# A nanobody against the helical face of a bacterial ribosomal protein

The surface covered by this nanobody (VHH) was a largely helical face of a bacterial ribosomal protein, where aromatic and aliphatic side chains lay among acidic groups and a few lysines. Every structure and binding outcome here was computed, and none was checked by experiment.

Target sequence: MRIEDLEVYRIAGGINKCGWDIYTKMKSEYRFGIGQQFIRAIDSIGANIAEGFGRYHYLDSVKFYYNARGSLWESKYWVDLLHERDLIQDEIYKPIIEKLDVLGVKINNFISSIKSRANKDKNSNYSVKIF

Starting nanobody: EVQLVESGGGLVQPGGSLRLSCAASGFTLSEYHQSWVRQAPGKGLEWIGRILRDGSTIYNPSLKSLVTISRDNSKNTLYLQMNSLRAEDTATYYCATFIFNYGGGIPKEYWGQGTTVTVSS

In silico complex, binder last:
Amino acid sequence: MRIEDLEVYRIAGGINKCGWDIYTKMKSEYRFGIGQQFIRAIDSIGANIAEGFGRYHYLDSVKFYYNARGSLWESKYWVDLLHERDLIQDEIYKPIIEKLDVLGVKINNFISSIKSRANKDKNSNYSVKIF
Amino acid sequence: EVQLVESGGGLVQPGGSLRLSCAASGFTLSEYHQSWVRQAPGKGLEWIGRILRDGSTIYNPSLKSLVTISRDNSKNTLYLQMNSLRAEDTATYYCATFIFNYGGGIPKEYWGQGTTVTVSS
């Protein structure tokens, strides 16, 4: 299975694209404060998914998927704040917050499925190695 | 203590309508955004929609014509109106809120326990 086959990673990639477009179009006076916090949180979602996917032991991978969920929660906060401060308008805000909400549900489903496989494969511990 | 309690579930006939409630305590709904999410038996979670601090809404495109999210700030209560219900709308329905605790808390999503809707003849 390739990382590009993960739905959560593909959705995170779409969020990265939206987030980068918002960030690069910000006025410079906002970019060094709220803008930096925003783009860091956005990019951390996909980065944590990628790192979890690179781990061969699924207990290690689940930690990174939880970190991705934490970055997603922080990203929702920054996107809401940008909108509340009129730094992004409705036509920019609605698509990205929708993607974040969808990903939040998909990440929860993904973590649950990995933990369910962990329980079924207790006596096949080597099956969680690199593959 | 932050709590969300869903109610109003039950048995409804196909084509019927139902309004679910989510009573909030320990925080003010209008200071945060809220979501409705559902889980059909044996399926994963499905996002229904979000209501913003200003009361505007965003919906899952596949459900947009069937649902309406609203909030009564005087009762600190969130609602989900569902119309033209079908057997595939049988699910447990959850409300959720996202709270970002400034003073040292990790941002966290809070969920209710859910209320079950069964759409059956």
């Amino acid at each position: 299975m390739r990382i590009e086959d993960l739905e959560v990673y593909r959705i995170a990639g779409g969020i990265n694209k939206c987030g980068w477009d918002i960030y690069t179009k910000m006025k410079s006076e906002y970019r060094f404060g709220i803008g930096q916090q925003f783009i860091r949180a956005i990019d951390s979602i996909g980065a944590n998914i990628a790192e979890g996917f690179g781990r061969y032991h699924y207990l290690d991978s689940v930690k990174f998927y939880y970190n991705a969920r934490g970055s997603l929660w922080e990203s929702k906060y920054w996107v809401d704040l940008l909108h509340e401060r009129d730094l992004i308008q409705d036509e920019i805000y609605k698509p990205i917050i929708e993607k974040l909400d969808v990903l939040g549900v998909k990440i929860n489903n993904f973590i649950s499925s990995i933990k369910s496989r962990a329980n079924k494969d207790k006596n096949s511990n080597y099956s969680v190695k690199i593959f | 203590e932050v709590q969300l309690v869903e109610s109003g579930g039950g048995l409804v006939q196909p084509g019927g309508s139902l309004r679910l409630s989510c009573a909030a305590s320990g925080f003010t709904l209008s200071e945060y955004h809220q979501s409705w999410v559902r889980q059909a038996p044996g399926k994963g979670l499905e996002w229904i929609g979000r209501i913003l601090r200003d009361g505007s809404t965003i919906y899952n495109p596949s459900l947009k014509s069937l649902v309406t999210i609203s909030r009564d700030n005087s009762k600190n209560t969130l609602y989900l109106q569902m119309n033209s219900l079908r057997a595939e709308d049988t699910a447990t329905y959850y409300c959720a809120t996202f709270i970002f605790n400034y003073g040292g808390g990790i941002p966290k999503e809070y969920w209710g326990q859910g209320t079950t809707v069964t759409v059956s003849s």

Numbering is sequential along each chain and follows no antibody scheme. Each step added mutations to the baseline, the best design up to that point.

## CDR2 and the target's charged side chains

Step 1, R50→H/R53→Y/P107→E, was predicted to diminish binding sharply. In CDR2, R50 had formed a salt bridge with target D101 and rested against target I97, while R53 had paired with target E84. P107 in CDR3 had only grazed target W73. The variant could not be placed reliably. Removing two positive charges and adding a negative one plausibly suited this acidic surface poorly.

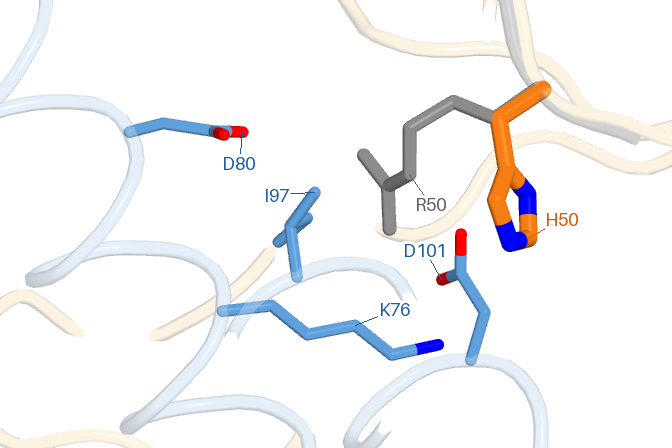
R50→H overlaid on the earlier pose, with the old side chain gray, the new one orange, and target K76, D80, I97 and D101 blue. Throughout, dashed lines are the polar contacts of just the one model drawn; the text follows the consensus of the predictions, so the two can differ.

In step 2, I58→R/Y59→R/P107→S/K108→R, predicted binding was greatly reduced. I58 in CDR2 had lain against target K94 and E98, whereas the other three residues had made little or no contact. Losing that packing may have mattered, but no dependable pose emerged to show it.

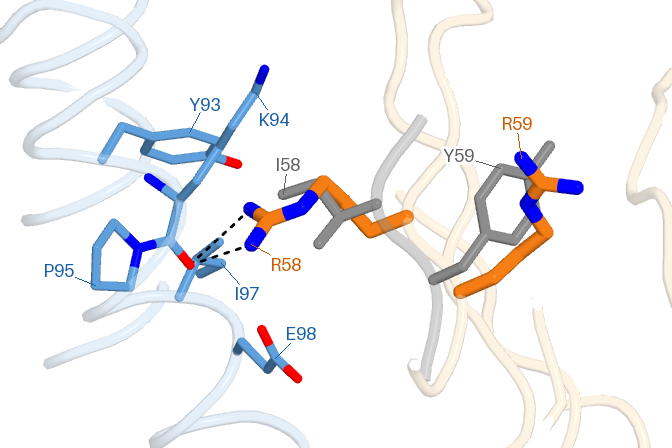
I58→R and Y59→R beside target Y93, K94, I97 and E98.

Step 3, I58→V, was predicted to impair binding. Valine still touched target K94 and E98. Being one carbon smaller, it probably covered the nonpolar stems of those charged side chains less fully. The starting design remained the baseline.

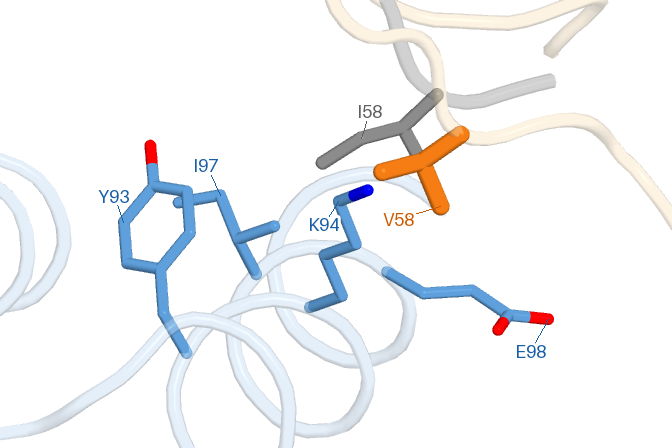
I58→V with target Y93, K94, I97 and E98.

## Around target W73 and Y93

Step 4, F98→L, was predicted to boost binding and became the baseline. At this CDR3 position, phenylalanine had contacted target W73, and leucine reached both W73 and K76. A smaller, branched side chain may have fitted that helix better than a flat ring.

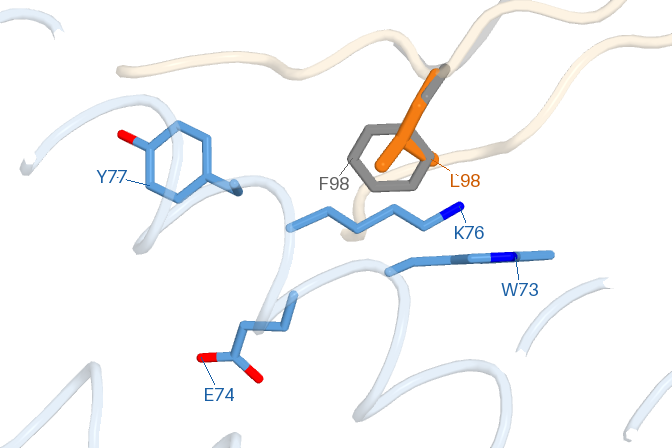
F98→L with target W73, E74, K76 and Y77.

Step 5, R50→W/Y59→H/Y102→I, was predicted to be severely damaging. No trustworthy complex was obtained. Binder Y59 and Y102 had merely brushed the target, so suspicion fell on position 50, where tryptophan offered bulk but could not replace the salt bridge to target D101.

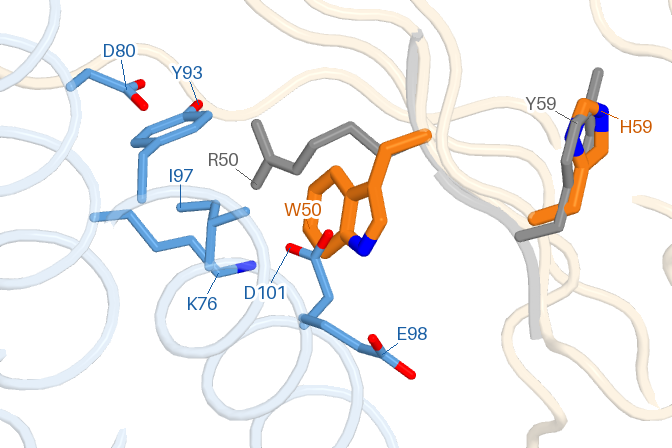
R50→W and Y59→H overlaid on the earlier pose, near target D80, I97, E98 and D101.

With L52→N/D54→K/S56→E in step 6, predicted binding was improved, and all three CDR2 mutations were carried forward. N52 made a hydrogen bond to target Y93 where leucine had simply leaned on it. Positions 54 and 56 had lacked steady contacts; now K54 met target E84, while E56 sat near the like-charged target D90. Binder R50 also gained a hydrogen bond to target Y93 and lost its close approach to the positive target K76, and framework P61 met target E98. The polar network around Y93 was a plausible source of the gain, although this step did not separate the mutations.

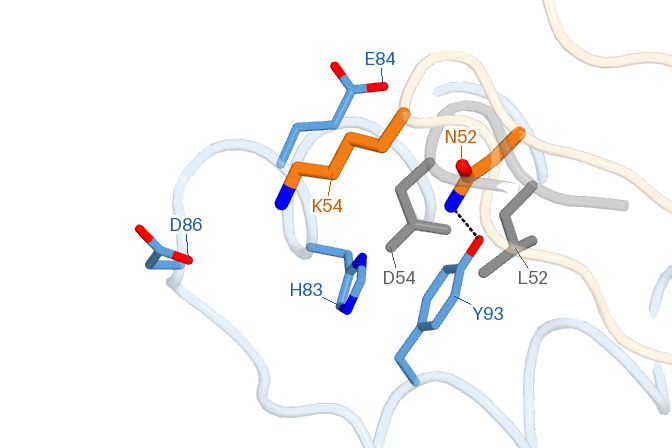
L52→N and D54→K with target H83, E84, D86 and Y93.

Step 7, R50→F/Y102→I/P107→M, was predicted to impair binding heavily. In the new baseline, R50 had bridged target D80 and D101, P107 had nestled against target W73, E74 and Y77, and Y102 had been peripheral. The variant had no reliable pose. Losing either arginine's charge or proline's rigid ring could have been responsible.

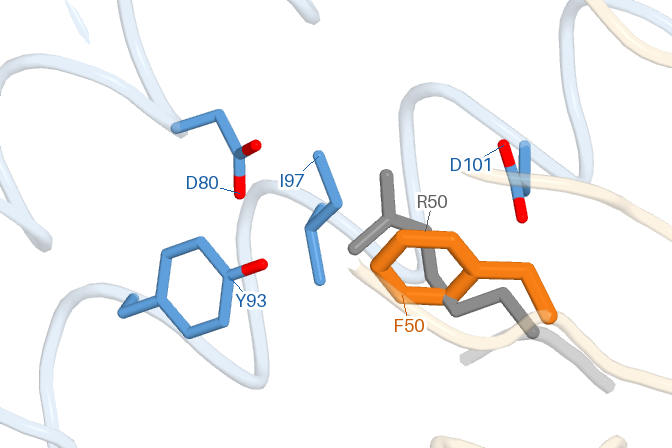
R50→F among target D80, Y93, I97 and D101.

## CDR3 and its neighbouring loops

Step 8, F100→Y/Y102→S/K108→F, left predicted binding essentially unchanged. Y100 kept phenylalanine's contact with target Y77, S102 gave up a faint one, and F108 settled against target W73, which lysine had only skimmed. The added aromatic contact brought no net gain in this combination, and the baseline stood.

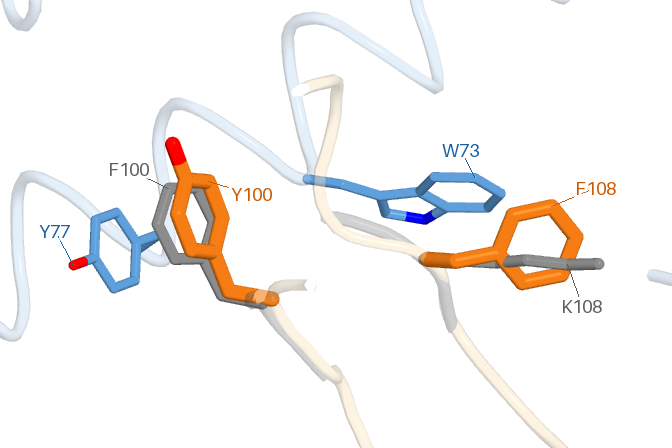
F100→Y and K108→F with target W73 and Y77.

Step 9, E56→S/Y102→S/I106→K, was predicted to be tolerated but was not retained. S56 removed the possible repulsion from target D90. Meanwhile, S102 lost its light touch on target Y77, K106 lost isoleucine's contact with target G70, and the hydrogen bond from N52 to target Y93 disappeared. Gains and losses may have cancelled.

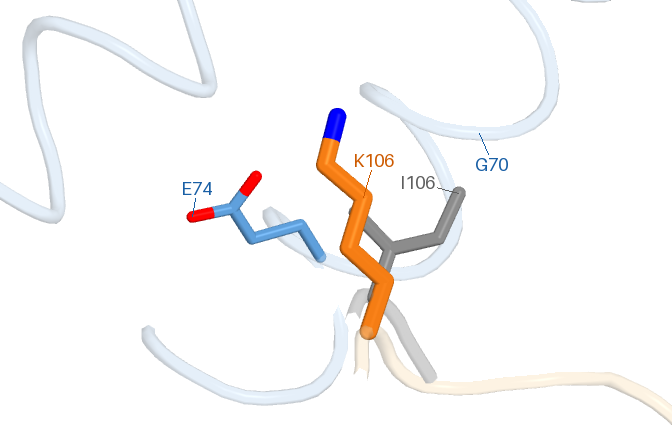
I106→K near target G70 and E74.

After H33→A/R50→G/L98→I/I106→Y in step 10, predicted binding was much reduced. H33 in CDR1 had hydrogen-bonded to target D80, also a partner of R50, and neither alanine nor glycine had a side chain able to do so. The other mutations reshaped residues facing target G70, W73 and K76. With the variant's placement uncertain, the blame could not be divided.

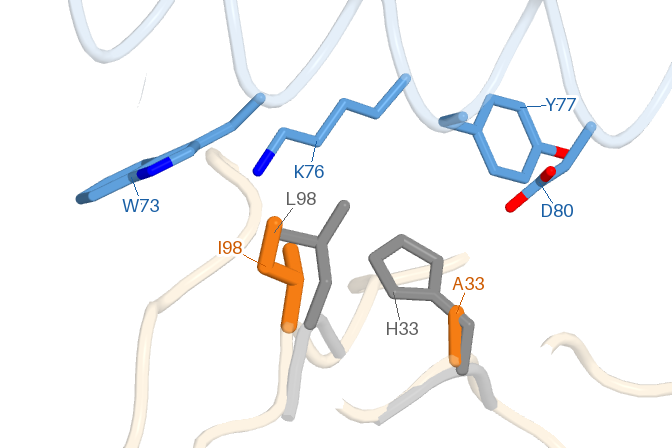
L98→I and H33→A overlaid on the earlier pose, with target W73, K76, Y77 and D80.

Step 11, R50→L/R53→L/Y102→T/P107→N, was predicted to diminish binding steeply. Leucines could not sustain the salt bridges to target D80, D101 and E84, and the proline beside target W73 was gone. No convincing pose was found, as in step 1, which had also replaced both arginines and the proline.

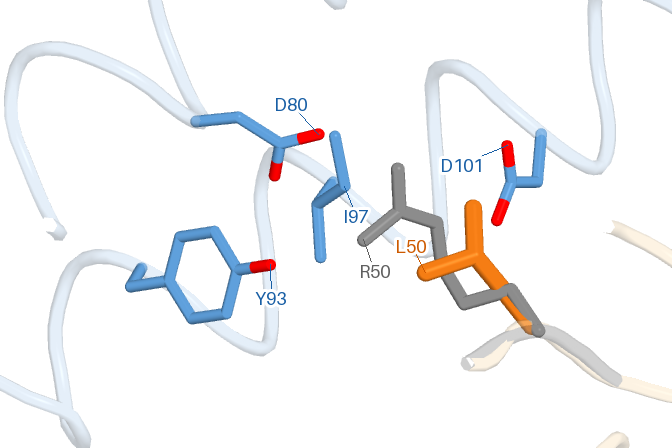
R50→L overlaid on the earlier pose, with target D80, Y93, I97 and D101.

Step 12, L29→I/H33→V/I106→R/K108→F, was predicted to be advantageous, and all four mutations entered the baseline. In CDR1, position 29 still made no steady contact, and V33 surrendered the hydrogen bond to target D80. In CDR3, R106 preserved contact with target G70 and F108 lay against target W73. Framework W111 newly met target F131. Extra aromatic packing may have helped, but K108→F had also appeared in step 8 without a net gain, so no single mutation earned the credit.

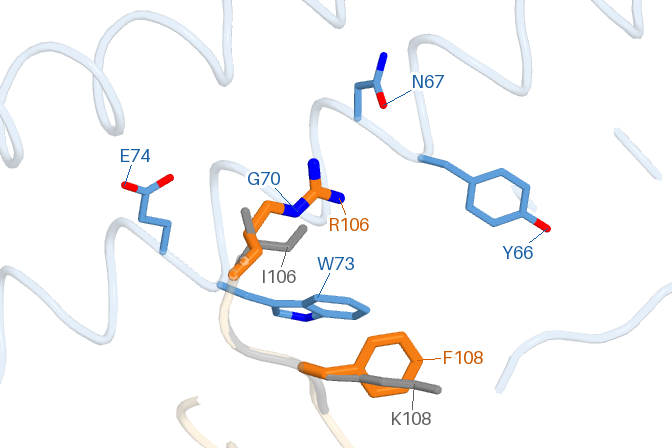
I106→R and K108→F with target N67, G70, W73 and E74.

## CDR2 beside target Y93 and E84

Step 13, the reversion N52→L, was predicted to be strongly damaging. Leucine traded the hydrogen bond to target Y93 for plain packing. Binder R50 again approached target K76, while K54 and I58 lost contact with target E84 and K94, respectively. A new salt bridge from E56 to target K94 did not compensate. This single mutation isolated the value of asparagine. Because step 9 had lost the same hydrogen bond without net cost, N52 probably also helped arrange the surrounding loop.

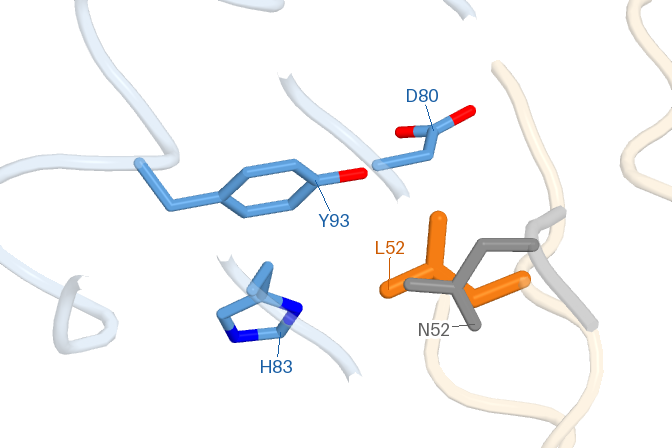
N52→L with target D80, H83 and Y93.

In step 14, R53→D/K54→Y/L98→Y/R106→H, predicted binding was drastically reduced. R53 and K54 had both engaged target E84, which aspartate would tend to repel. Tyrosine at position 98 may have crowded target W73 and K76, and histidine replaced the arginine at target G70. Without a credible pose, these explanations stayed tentative.

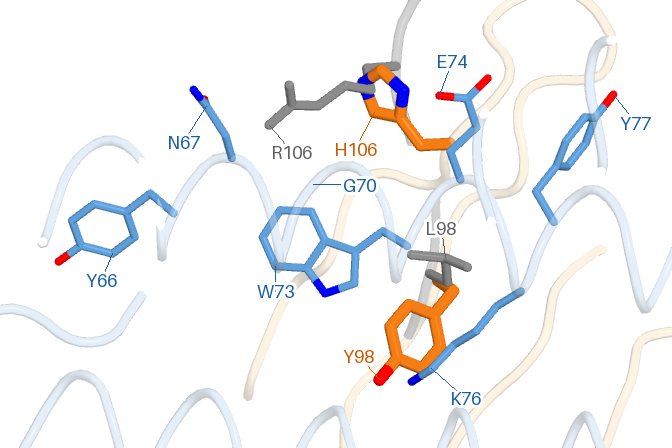
R106→H and L98→Y overlaid on the earlier pose, near target G70, W73, K76 and Y77.

## The edges of the interface

Step 15, N101→D, was predicted to be neutral and was not kept. This CDR3 position had no steady target contact in either form. Binder W111 lost its contact with target F131, suggesting that this pairing was dispensable.

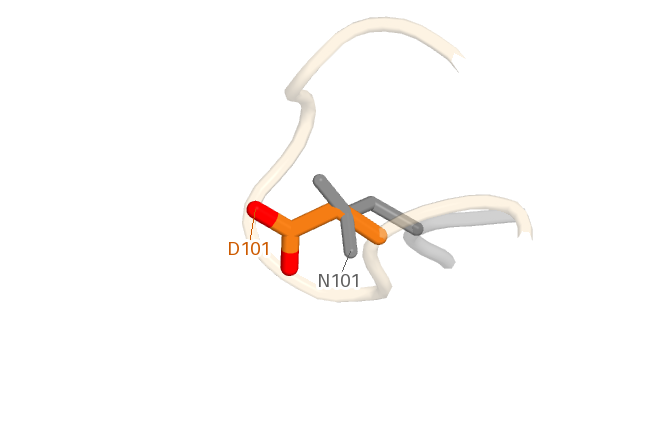
Binder N101→D, with no target residue close enough to be drawn.

For step 16, I58→L/F100→Y/G103→S/R106→K, predicted binding was about the same, and the baseline stayed. Position 58 shifted from target Y93 and K94 to K94 and E98, while Y100 remained on target Y77. S103 made no steady contact, K106 let go of target G70, and framework Y94 gained a hydrogen bond to target K129. Leucine, which matches isoleucine in size, apparently sufficed in this company.

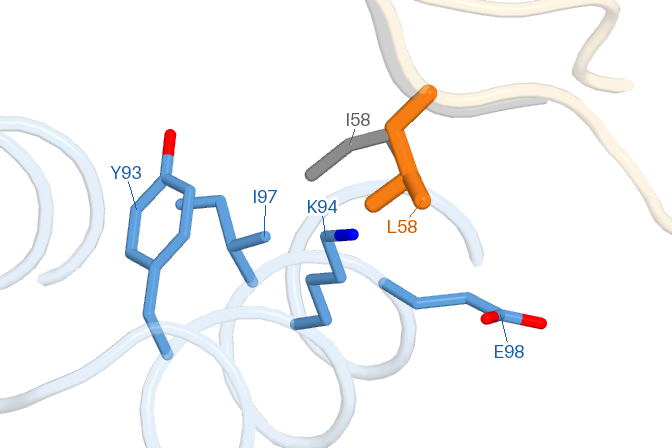
I58→L with target Y93, K94, I97 and E98.

## The whole interface

The best design came from step 12, and its predicted binding was greatly improved over the start, with a confidently modelled interface. It carried L29→I/H33→V/L52→N/D54→K/S56→E/F98→L/I106→R/K108→F.

Final nanobody: EVQLVESGGGLVQPGGSLRLSCAASGFTISEYVQSWVRQAPGKGLEWIGRINRKGETIYNPSLKSLVTISRDNSKNTLYLQMNSLRAEDTATYYCATLIFNYGGGRPFEYWGQGTTVTVSS

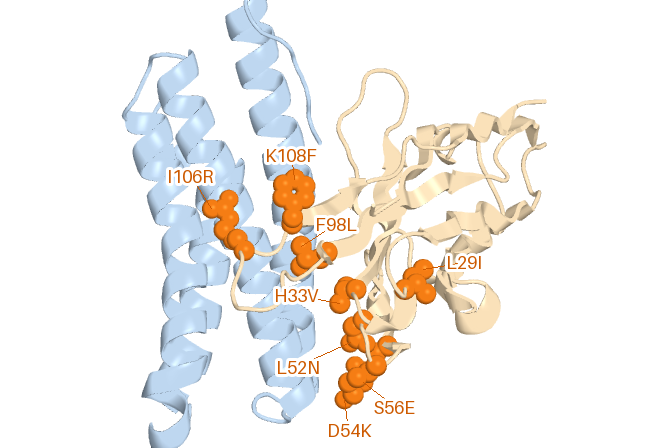
The final complex, with the target pale blue, the binder pale orange, and side chains that differ from the start as orange spheres.

The predictions favored a CDR2 that met the target's acids with positive charge: R50 at target D80 and D101, and R53 at target E84. Single mutations gave the clearest evidence, supporting asparagine over leucine at binder position 52, isoleucine over valine at 58, and leucine over phenylalanine at 98. Around target W73 and Y77, the favored designs presented an aromatic ring at position 100 and proline at 107, joined in the best design by F108. Framework V37, L45 and W47 covered target V105, and binder E109 paired with target K76, although these four were never varied.

The predictions argued most against replacing binder R50, R53 or P107. Every variant that did so fared far worse, though always with other mutations present. Binder positions 56, 101, 102, 103 and 106 appeared to offer more room for change.